# A helical minibinder against an Mrr endonuclease domain

This site posed the problem of covering nonpolar side chains while accommodating the charged and polar groups among them. The target was a restriction endonuclease type IV Mrr domain-containing protein from a Thermoproteota archaeon, and the binder was a 69-residue, three-helix design. Every structure and binding outcome here came from computation, and none was measured.

Target sequence: MREKGLKLIAVDQFEKLVSGDLSSIHPELVDYLREVGAIRDNQFFRVRAAIALVRIGVSVERTAKLLDWKGFESLCEEILNCHGYVTTKHLRFSFEGKRYEIDILAKSNGLILSIDCKRWSRVRRSSLFEAALLQMERTEALSRAIPRLNKFVLAQGKTSLVPMVICWVPGGAGIYRGIPIVPLHSFNSYLTEFDPMDANISRIELPWRVEFRTSFLS

Starting binder: MEESSSSSRRRRVVDFLLPLALTIVMTGSDEAAEELLALLDEIERVSGMTKEEIRRRLRRMVRRIRRRR

Predicted starting complex, target first:
């Protein structure tokens, strides 16, 4: 009974919770969040808030928006590093008047994985298809922009560029129009068995060995 | 908009919380220790697994990731 009322309030005021704007949150919800330790001394503890909201029945998909995605991307990056990939995050570039951002690029020899990290990935299948197609679009744009970007050094050789989506919440691991959608919980196993020559996976072949440019010496 | 069964909902909650716990364990943040304990408490409550079973599962996940270089 209290939980149903709290759920309705939390859903109604959810954007304020996401932004961390607690000043106008309904007192009953504030009391609950204090009881569970999500609010202490005017600080908002997002992991505890997420636990509290899931407990009262707010969907996991909505609740995922409260969380700091740096941890998710960092975990993905660490798993990739353990598999021998060199990674870079948040590559921003422009191509033909449009701006793009790729969450993670992961390089191993002649392979580059172009990765989108989806924070609310237990969604309808159409939303997963859209995320996969958008990542293919970003990857195609990258393939054409690479010669102009200071991030990259081009040497003799070849590179395969593979779009991929990693999703936090499981639900629909597979290949959509050649684009892998991989749940986080199975990402380690997926990389172990990954075959870049798989005929079912989309890839863009580049006529260069692509390396990430190193920064100035530290 | 039919609600899923209680078992299906519990599974979705565990699938949401377990990766959070894994993230904290693998990033090595001591400042997140209280958050990890809170996550273990809720996973135990929802799934019926003991904290020992949850910790063992997390340790196996970490070992598998770190062995597969």
């Amino acid at each position: 009974m209290r939980e149903k009322g709290l759920k309705l309030i939390a859903v109604d005021q959810f954007e304020k919770l996401v932004s961390g704007d607690l000043s106008s949150i309904h007192p009953e919800l504030v009391d609950y969040l204090r009881e569970v330790g999500a609010i202490r001394d005017n600080q908002f503890f997002r992991v505890r808030a997420a636990i509290a909201l899931v407990r009262i029945g707010v969907s996991v998909e909505r609740t995922a928006k409260l969380l700091d995605w740096k941890g998710f991307e960092s975990l993905c990056e660490e798993i990739l590093n353990c598999h021998g990939y060199v990674t870079t995050k948040h590559l921003r570039f422009s191509f033909e008047g449009k701006r793009y951002e790729i969450d993670i690029l992961a390089k191993s020899n002649g392979l580059i994985l172009s990765i989108d990290c989806k924070r609310w990935s237990r969604v309808r299948r159409s939303s997963l298809f859209e995320a996969a197609l958008l990542q293919m679009e970003r990857t195609e744009a990258l393939s054409r922009a690479i010669p102009r970007l200071n991030k990259f050094v081009l040497a003799q050789g070849k590179t395969s560029l593979v779009p991929m989506v990693i999703c936090w919440v499981p639900g629909g691991a597979g290949i959509y129009r050649g684009i892998p959608i991989v749940p986080l919980h199975s990402f380690n196993s997926y990389l172990t068995e990954f075959d870049p020559m798989d005929a079912n996976i989309s890839r863009i072949e580049l006529p260069w060995r692509v390396e990430f440019r190193t920064s100035f010496l530290s | 908009m039919e609600e899923s069964s209680s078992s299906s909902r519990r599974r979705r909650v565990v699938d949401f919380l377990l990766p959070l716990a894994l993230t904290i364990v693998m990033t090595g943040s001591d400042e997140a220790a209280e958050e990890l304990l809170a996550l273990l408490d809720e996973i135990e409550r929802v799934s019926g697994m003991t904290k020992e079973e949850i910790r063992r599962r997390l340790r196996r996940m970490v070992r598998r990731i770190r062995r597969r270089r």

Each step applied one or more swaps to the reference, meaning the best binder so far.

## The first helix and the flanking contacts

The first step changed proline 19 to asparagine in the binder's first helix, where the proline had rested on target Trp168. When introduced into this binder, the swap was predicted to improve binding greatly, and the variant became the reference. Asn19 still lay against Trp168, while binder Arg9 gained a hydrogen bond to the backbone of target Val54 and some third-helix contacts lapsed. Proline lacks a backbone NH, so its removal may have let the helix seat itself better.

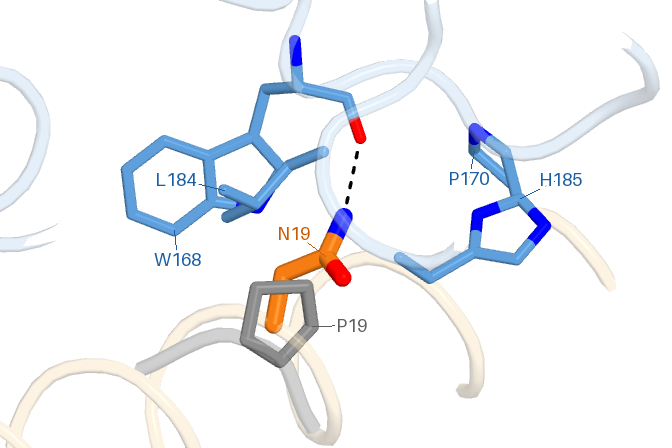
Proline 19 to asparagine near target Trp168, Pro170, Leu184 and His185, with the old side chain gray, the new one orange and target residues blue. Dashes in these pictures mark polar contacts in a single prediction; the description keeps to bonds found in a majority of the models.

The next step combined threonine 23 to asparagine, glutamate 42 to arginine and arginine 68 to phenylalanine. Thr23 had grazed target Leu75, Trp168 and Leu184, Glu42 had touched Ile51 and paired with Arg55, and Arg68 had lain against His83. The swaps sharply weakened predicted binding and were discarded. No reliable bound arrangement emerged. A positive charge facing target Arg55 was a plausible liability, but no swap was tested alone.

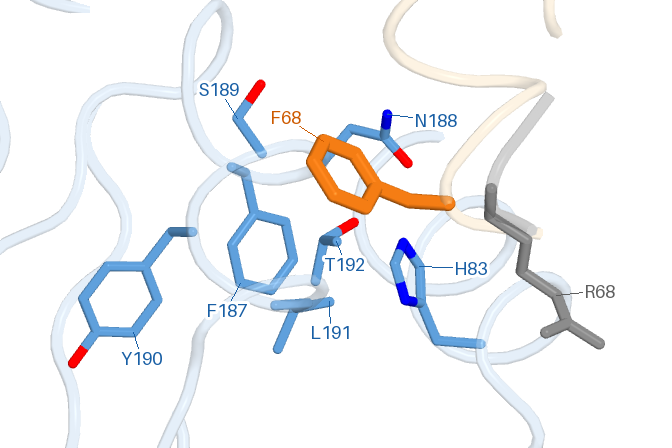
Arginine 68 to phenylalanine, overlaid on the earlier pose, near target His83, Asn188 and Thr192.

Aspartate 15 to arginine, glutamate 31 to asparagine and arginine 64 to serine then replaced three residues without lasting target contacts. In the model they made the binder stickier toward the target, and all were carried forward. Arg15 reached target His185, Asn31 met Phe45, and Ser64 hydrogen-bonded to Asn188. Binder Glu34 also paired with target Arg48. These added peripheral contacts probably helped, though the credit could not be divided.

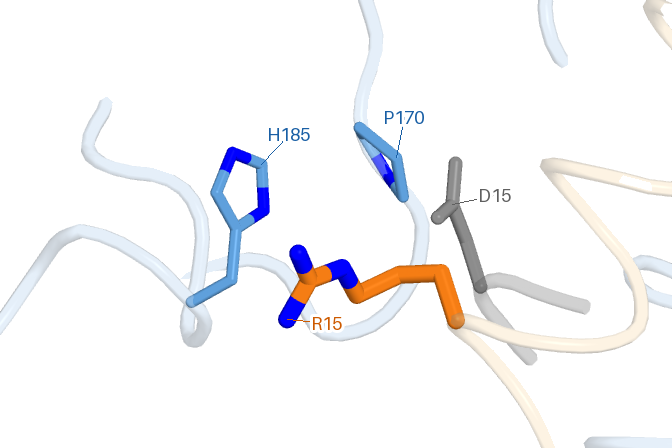
Aspartate 15 to arginine beside target Pro170 and His185.

## The ends of the binder

Glutamate 2 to serine altered a residue at the start of the first helix that had no settled partner. This variant was expected to bind about as well as the reference and was not kept. Ser2 also stayed clear of the target, which probably made the lost charge unimportant.

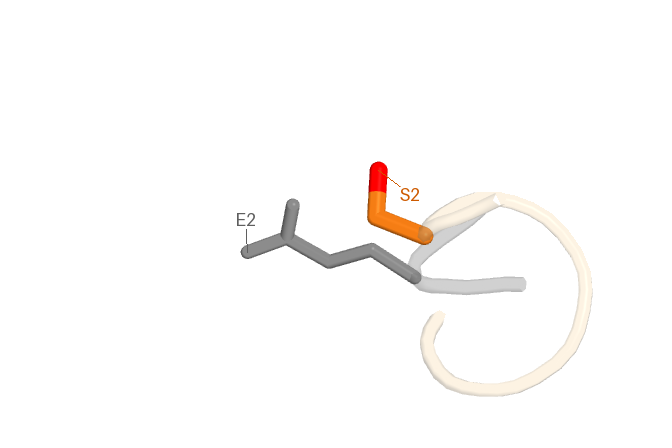
Glutamate 2 to serine, with no target residue close enough to draw.

Glutamate 3 to alanine changed its equally unengaged neighbour. Against the reference, the variant ranked about level for predicted binding and was set aside. Ala3 found no partner, and a hydrogen bond from binder Arg12 to the backbone of target Pro170 brought no evident benefit.

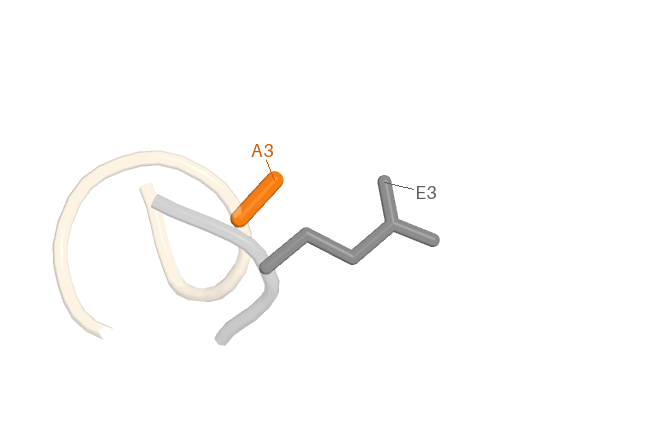
Glutamate 3 to alanine, with no target residue within drawing range.

At the opposite end, arginine 69 to tyrosine replaced a residue that had no persistent contact in the reference. Its introduction had little effect on computed binding, and the reference stood. The ring only brushed target His83, presumably burying too little surface to matter.

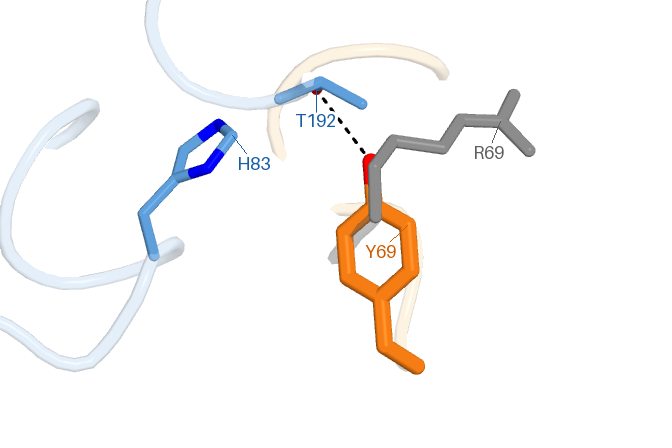
Arginine 69 to tyrosine near target His83 and Thr192, with the old binder overlaid on the new pose.

## Around the turn between the first two helices

Threonine 27 to valine was paired with aspartate 30 to glutamate. Thr27 had rested on target Ser74 and Leu75, while Asp30, in the loop, had no regular partner. The pair improved predicted binding and entered the reference. Val27 kept the same neighbours, and Glu30 remained unengaged. Valine has a methyl where threonine has a hydroxyl, which could suit Leu75 better, although a contribution from Glu30 was not excluded.

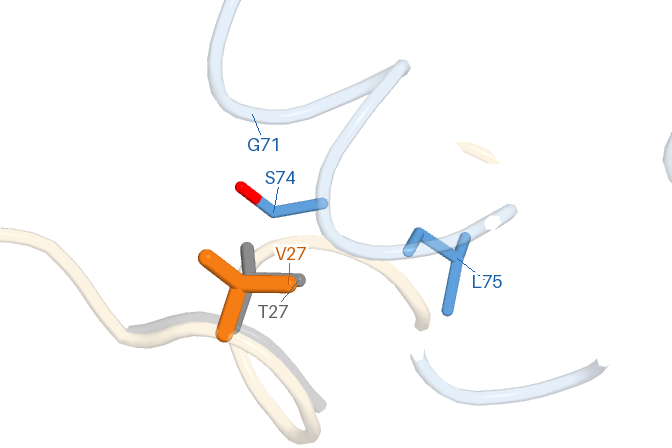
Threonine 27 to valine near target Gly71, Ser74 and Leu75.

The following step joined glutamate 2 to serine, serine 29 to tyrosine and glutamate 35 to aspartate. Only Glu35, in the second helix, had held a steady contact, with target Val47. The swaps left the modelled binder less sticky and were dropped. Tyr29 grazed Val47, and Asp35 kept that contact while pairing with target Arg48. However, binder Glu34 lost its own salt bridge to Arg48, Arg15 left target His185, and Leu22 left target Leu75. The new ion pair thus seemed an exchange more than a gain.

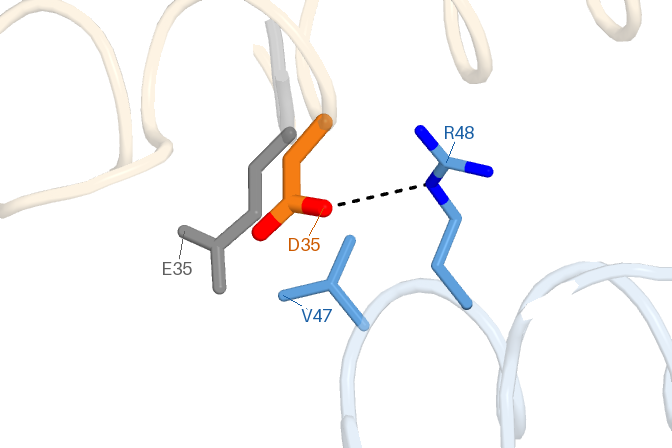
Glutamate 35 to aspartate beside target Val47 and Arg48.

## The Trp168 and Val47 surfaces

Asparagine 19 to lysine came with glutamate 35 to threonine. In the reference, Asn19 now hydrogen-bonded to the backbone of target Trp168 and touched Leu184, while Glu35 lay on Val47. The variant was predicted to bind far worse and was rejected. The binder shifted, placing Lys19 against target Trp120 and Thr35 against Val47 and Arg48, and binder Arg15 and Leu20 lost contacts. A long, charged lysine may not have fitted the asparagine's niche, but the threonine could also have contributed.

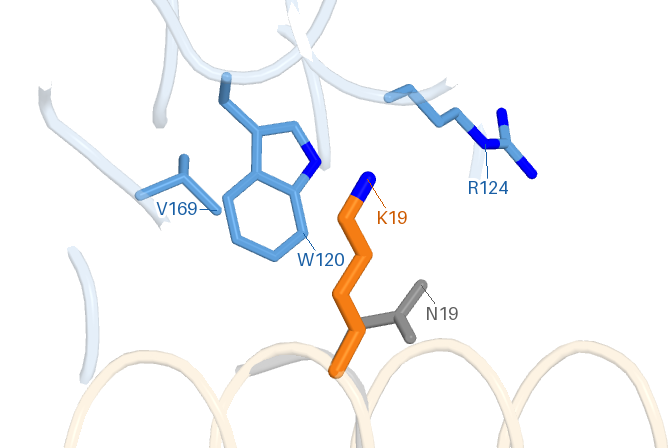
Asparagine 19 to lysine near target Trp120, Arg124 and Val169, with the old binder overlaid on the new pose.

Leucine 39 to methionine altered a second-helix residue that had spanned target Val47 and Ile51. The variant ranked below the reference for computed binding and was not retained. Met39 touched Ile51 alone, suggesting that branched leucine covered the two aliphatic partners better than a flexible, unbranched chain.

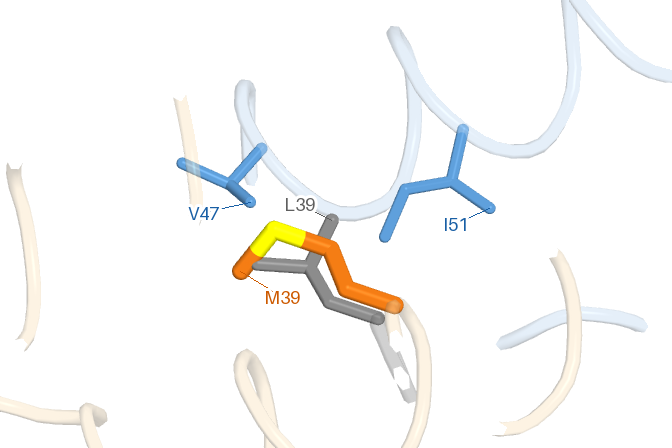
Leucine 39 to methionine beside target Val47 and Ile51.

Glutamate 2 to serine returned alongside threonine 23 to methionine. Glu2 had no partner, and Thr23 sat against target Gly71, Leu75 and Trp168. Introducing both left predicted binding essentially unchanged, so neither was kept. Met23 retained all three neighbours, but binder Asn19 lost its hydrogen bond to Trp168 and Arg15 left target Pro170. Extra nonpolar bulk may have offset those losses.

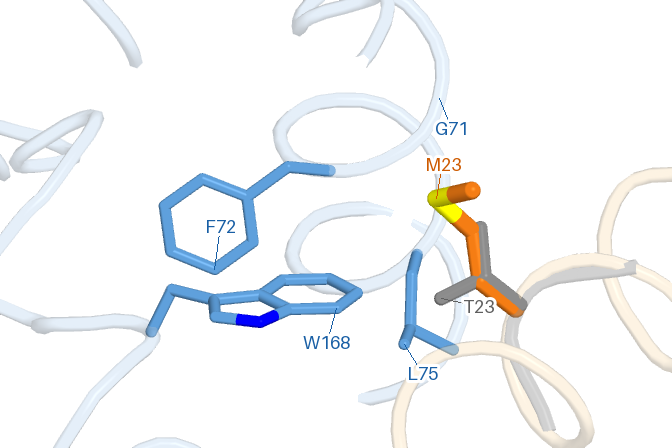
Threonine 23 to methionine among target Gly71, Phe72, Leu75 and Trp168.

## The nonpolar patches and their borders

Leucine 20 to asparagine was combined with isoleucine 65 to leucine. Leu20 had contacted target Val47, Leu67 and Trp168, while Ile65, in the third helix, had contacted Ile79, Cys82 and Asn188. The pair greatly weakened modelled binding and was discarded. The binder moved, Asn20 only skimmed Leu67 and Trp168, and Leu65 missed Cys82. Placing an amide among nonpolar groups was the likelier cost, though neither swap was isolated.

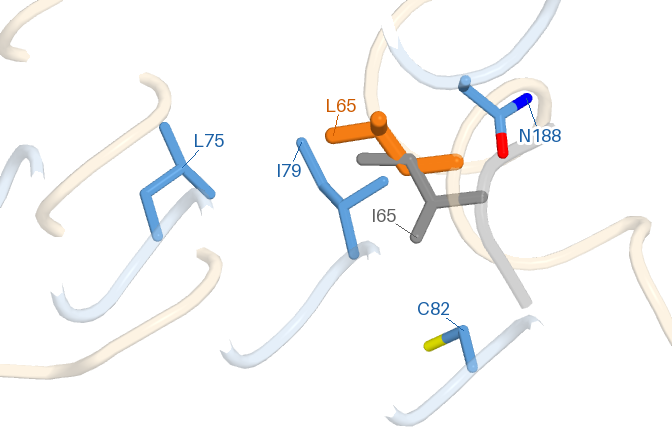
Isoleucine 65 to leucine near target Leu75, Ile79, Cys82 and Asn188.

Serine 29 to tyrosine was next tried alone, at a loop position without a stable target contact. It rendered the binder much less sticky in the prediction and was rejected. Tyr29 gained no steady partner, and binder Leu22 again lost target Leu75. The contacts did not explain so large a drop, although the turn may have needed a small residue.

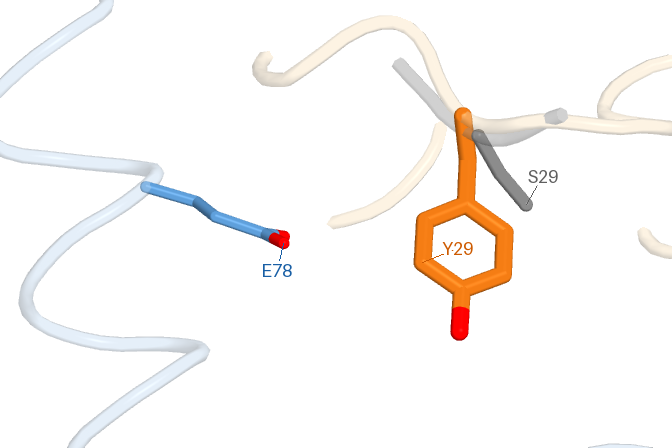
Serine 29 to tyrosine near target Glu78, with the old binder overlaid on the new pose.

Phenylalanine 16 to tryptophan accompanied asparagine 19 to valine. Phe16 had nestled among target Val54, Val60, Thr63, Ala64 and Leu67, and Asn19 had engaged the Trp168 backbone and Leu184. This variant was expected to bind worse, and the reference remained. Trp16 lost Thr63 and Ala64, while Val19 touched Leu184 and His185 without the hydrogen bond. A poorly fitting larger ring, the missing amide or both could have been responsible.

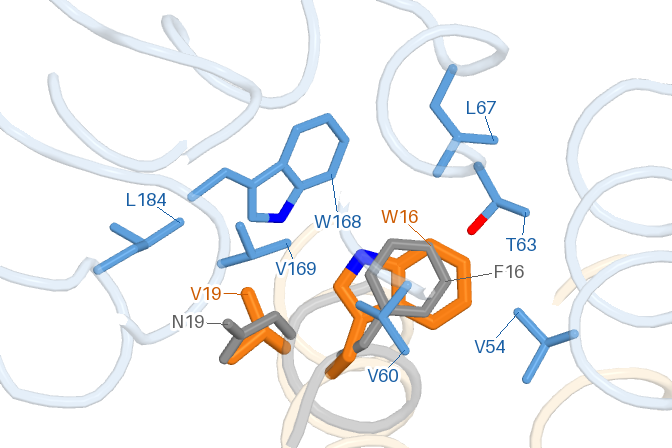
Phenylalanine 16 to tryptophan and asparagine 19 to valine, with target Val54, Val60, Thr63, Leu67, Trp168, Val169 and Leu184.

Leucine 20 to isoleucine revisited the residue lying against target Val47, Leu67 and Trp168. The variant ranked roughly equal to the reference for predicted binding and was not adopted. Ile20 lost Trp168 but kept the other two, suggesting that nonpolar character mattered more here than exact branching.

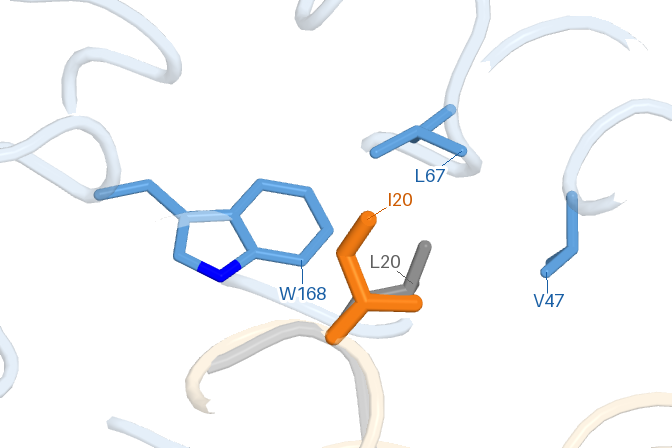
Leucine 20 to isoleucine beside target Val47, Leu67 and Trp168.

Glutamate 35 to aspartate, on its own, shortened the side chain resting on target Val47. In this binder the swap impaired computed binding and was dropped. Asp35 still touched Val47, and binder Arg66 paired with target Glu78. However, binder Glu34 again lost target Arg48, while Thr23 and Ile65 lost target Leu75 and Cys82, respectively. Drawing the carboxylate nearer the backbone may have disturbed the neighbouring ion pair and the wider fit.

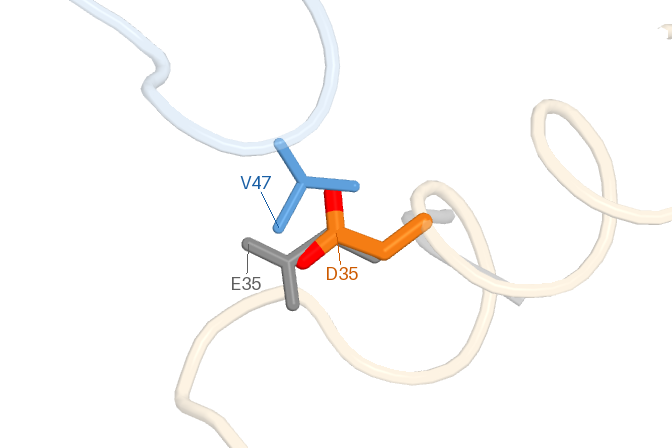
Glutamate 35 to aspartate beside target Val47.

## The interface as a whole

The best design was the reference established by the swaps at positions 27 and 30. It carried Arg15, Asn19, Val27, Glu30, Asn31 and Ser64, had a confidently modelled interface, and was predicted to bind far better than the starting binder.

Final binder: MEESSSSSRRRRVVRFLLNLALTIVMVGSENAAEELLALLDEIERVSGMTKEEIRRRLRRMVRSIRRRR

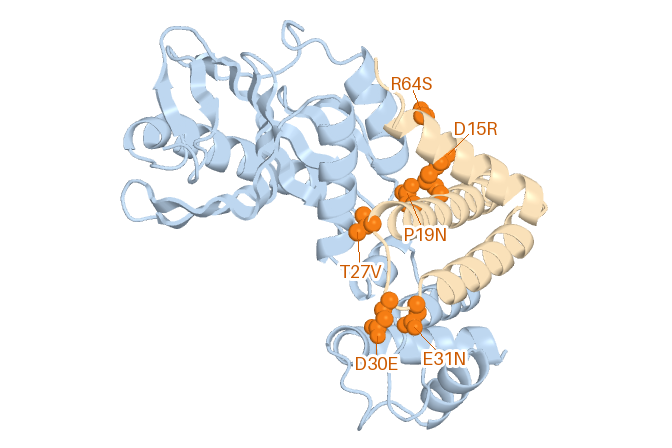
The final complex, with the target pale blue, the binder pale orange and side chains that differ from the start as orange spheres.

The predictions favored a largely nonpolar centre on the binder: phenylalanine at 16 for the target's Val54–Leu67 patch, leucine or isoleucine at 20 against Val47 and Leu67, and leucine at 39 across Val47 and Ile51. Binder Leu22, Met26 and Val27 covered target Leu75, position 23 accepted threonine or methionine, and Ile65 met target Ile79 and Cys82.

Around that centre, the favored design placed asparagine at 19 by the Trp168 backbone, arginine at 15 by Pro170 and His185, and serine at 64 by Asn188. Its Glu34 and Glu42 paired with target Arg48 and Arg55. The predictions argued against proline at 19, tyrosine at 29, aspartate at 35 and methionine at 39. Less certainly, since these came only in combinations, they disfavored tryptophan at 16, lysine or valine at 19, a polar residue at 20 and a positive charge at 42.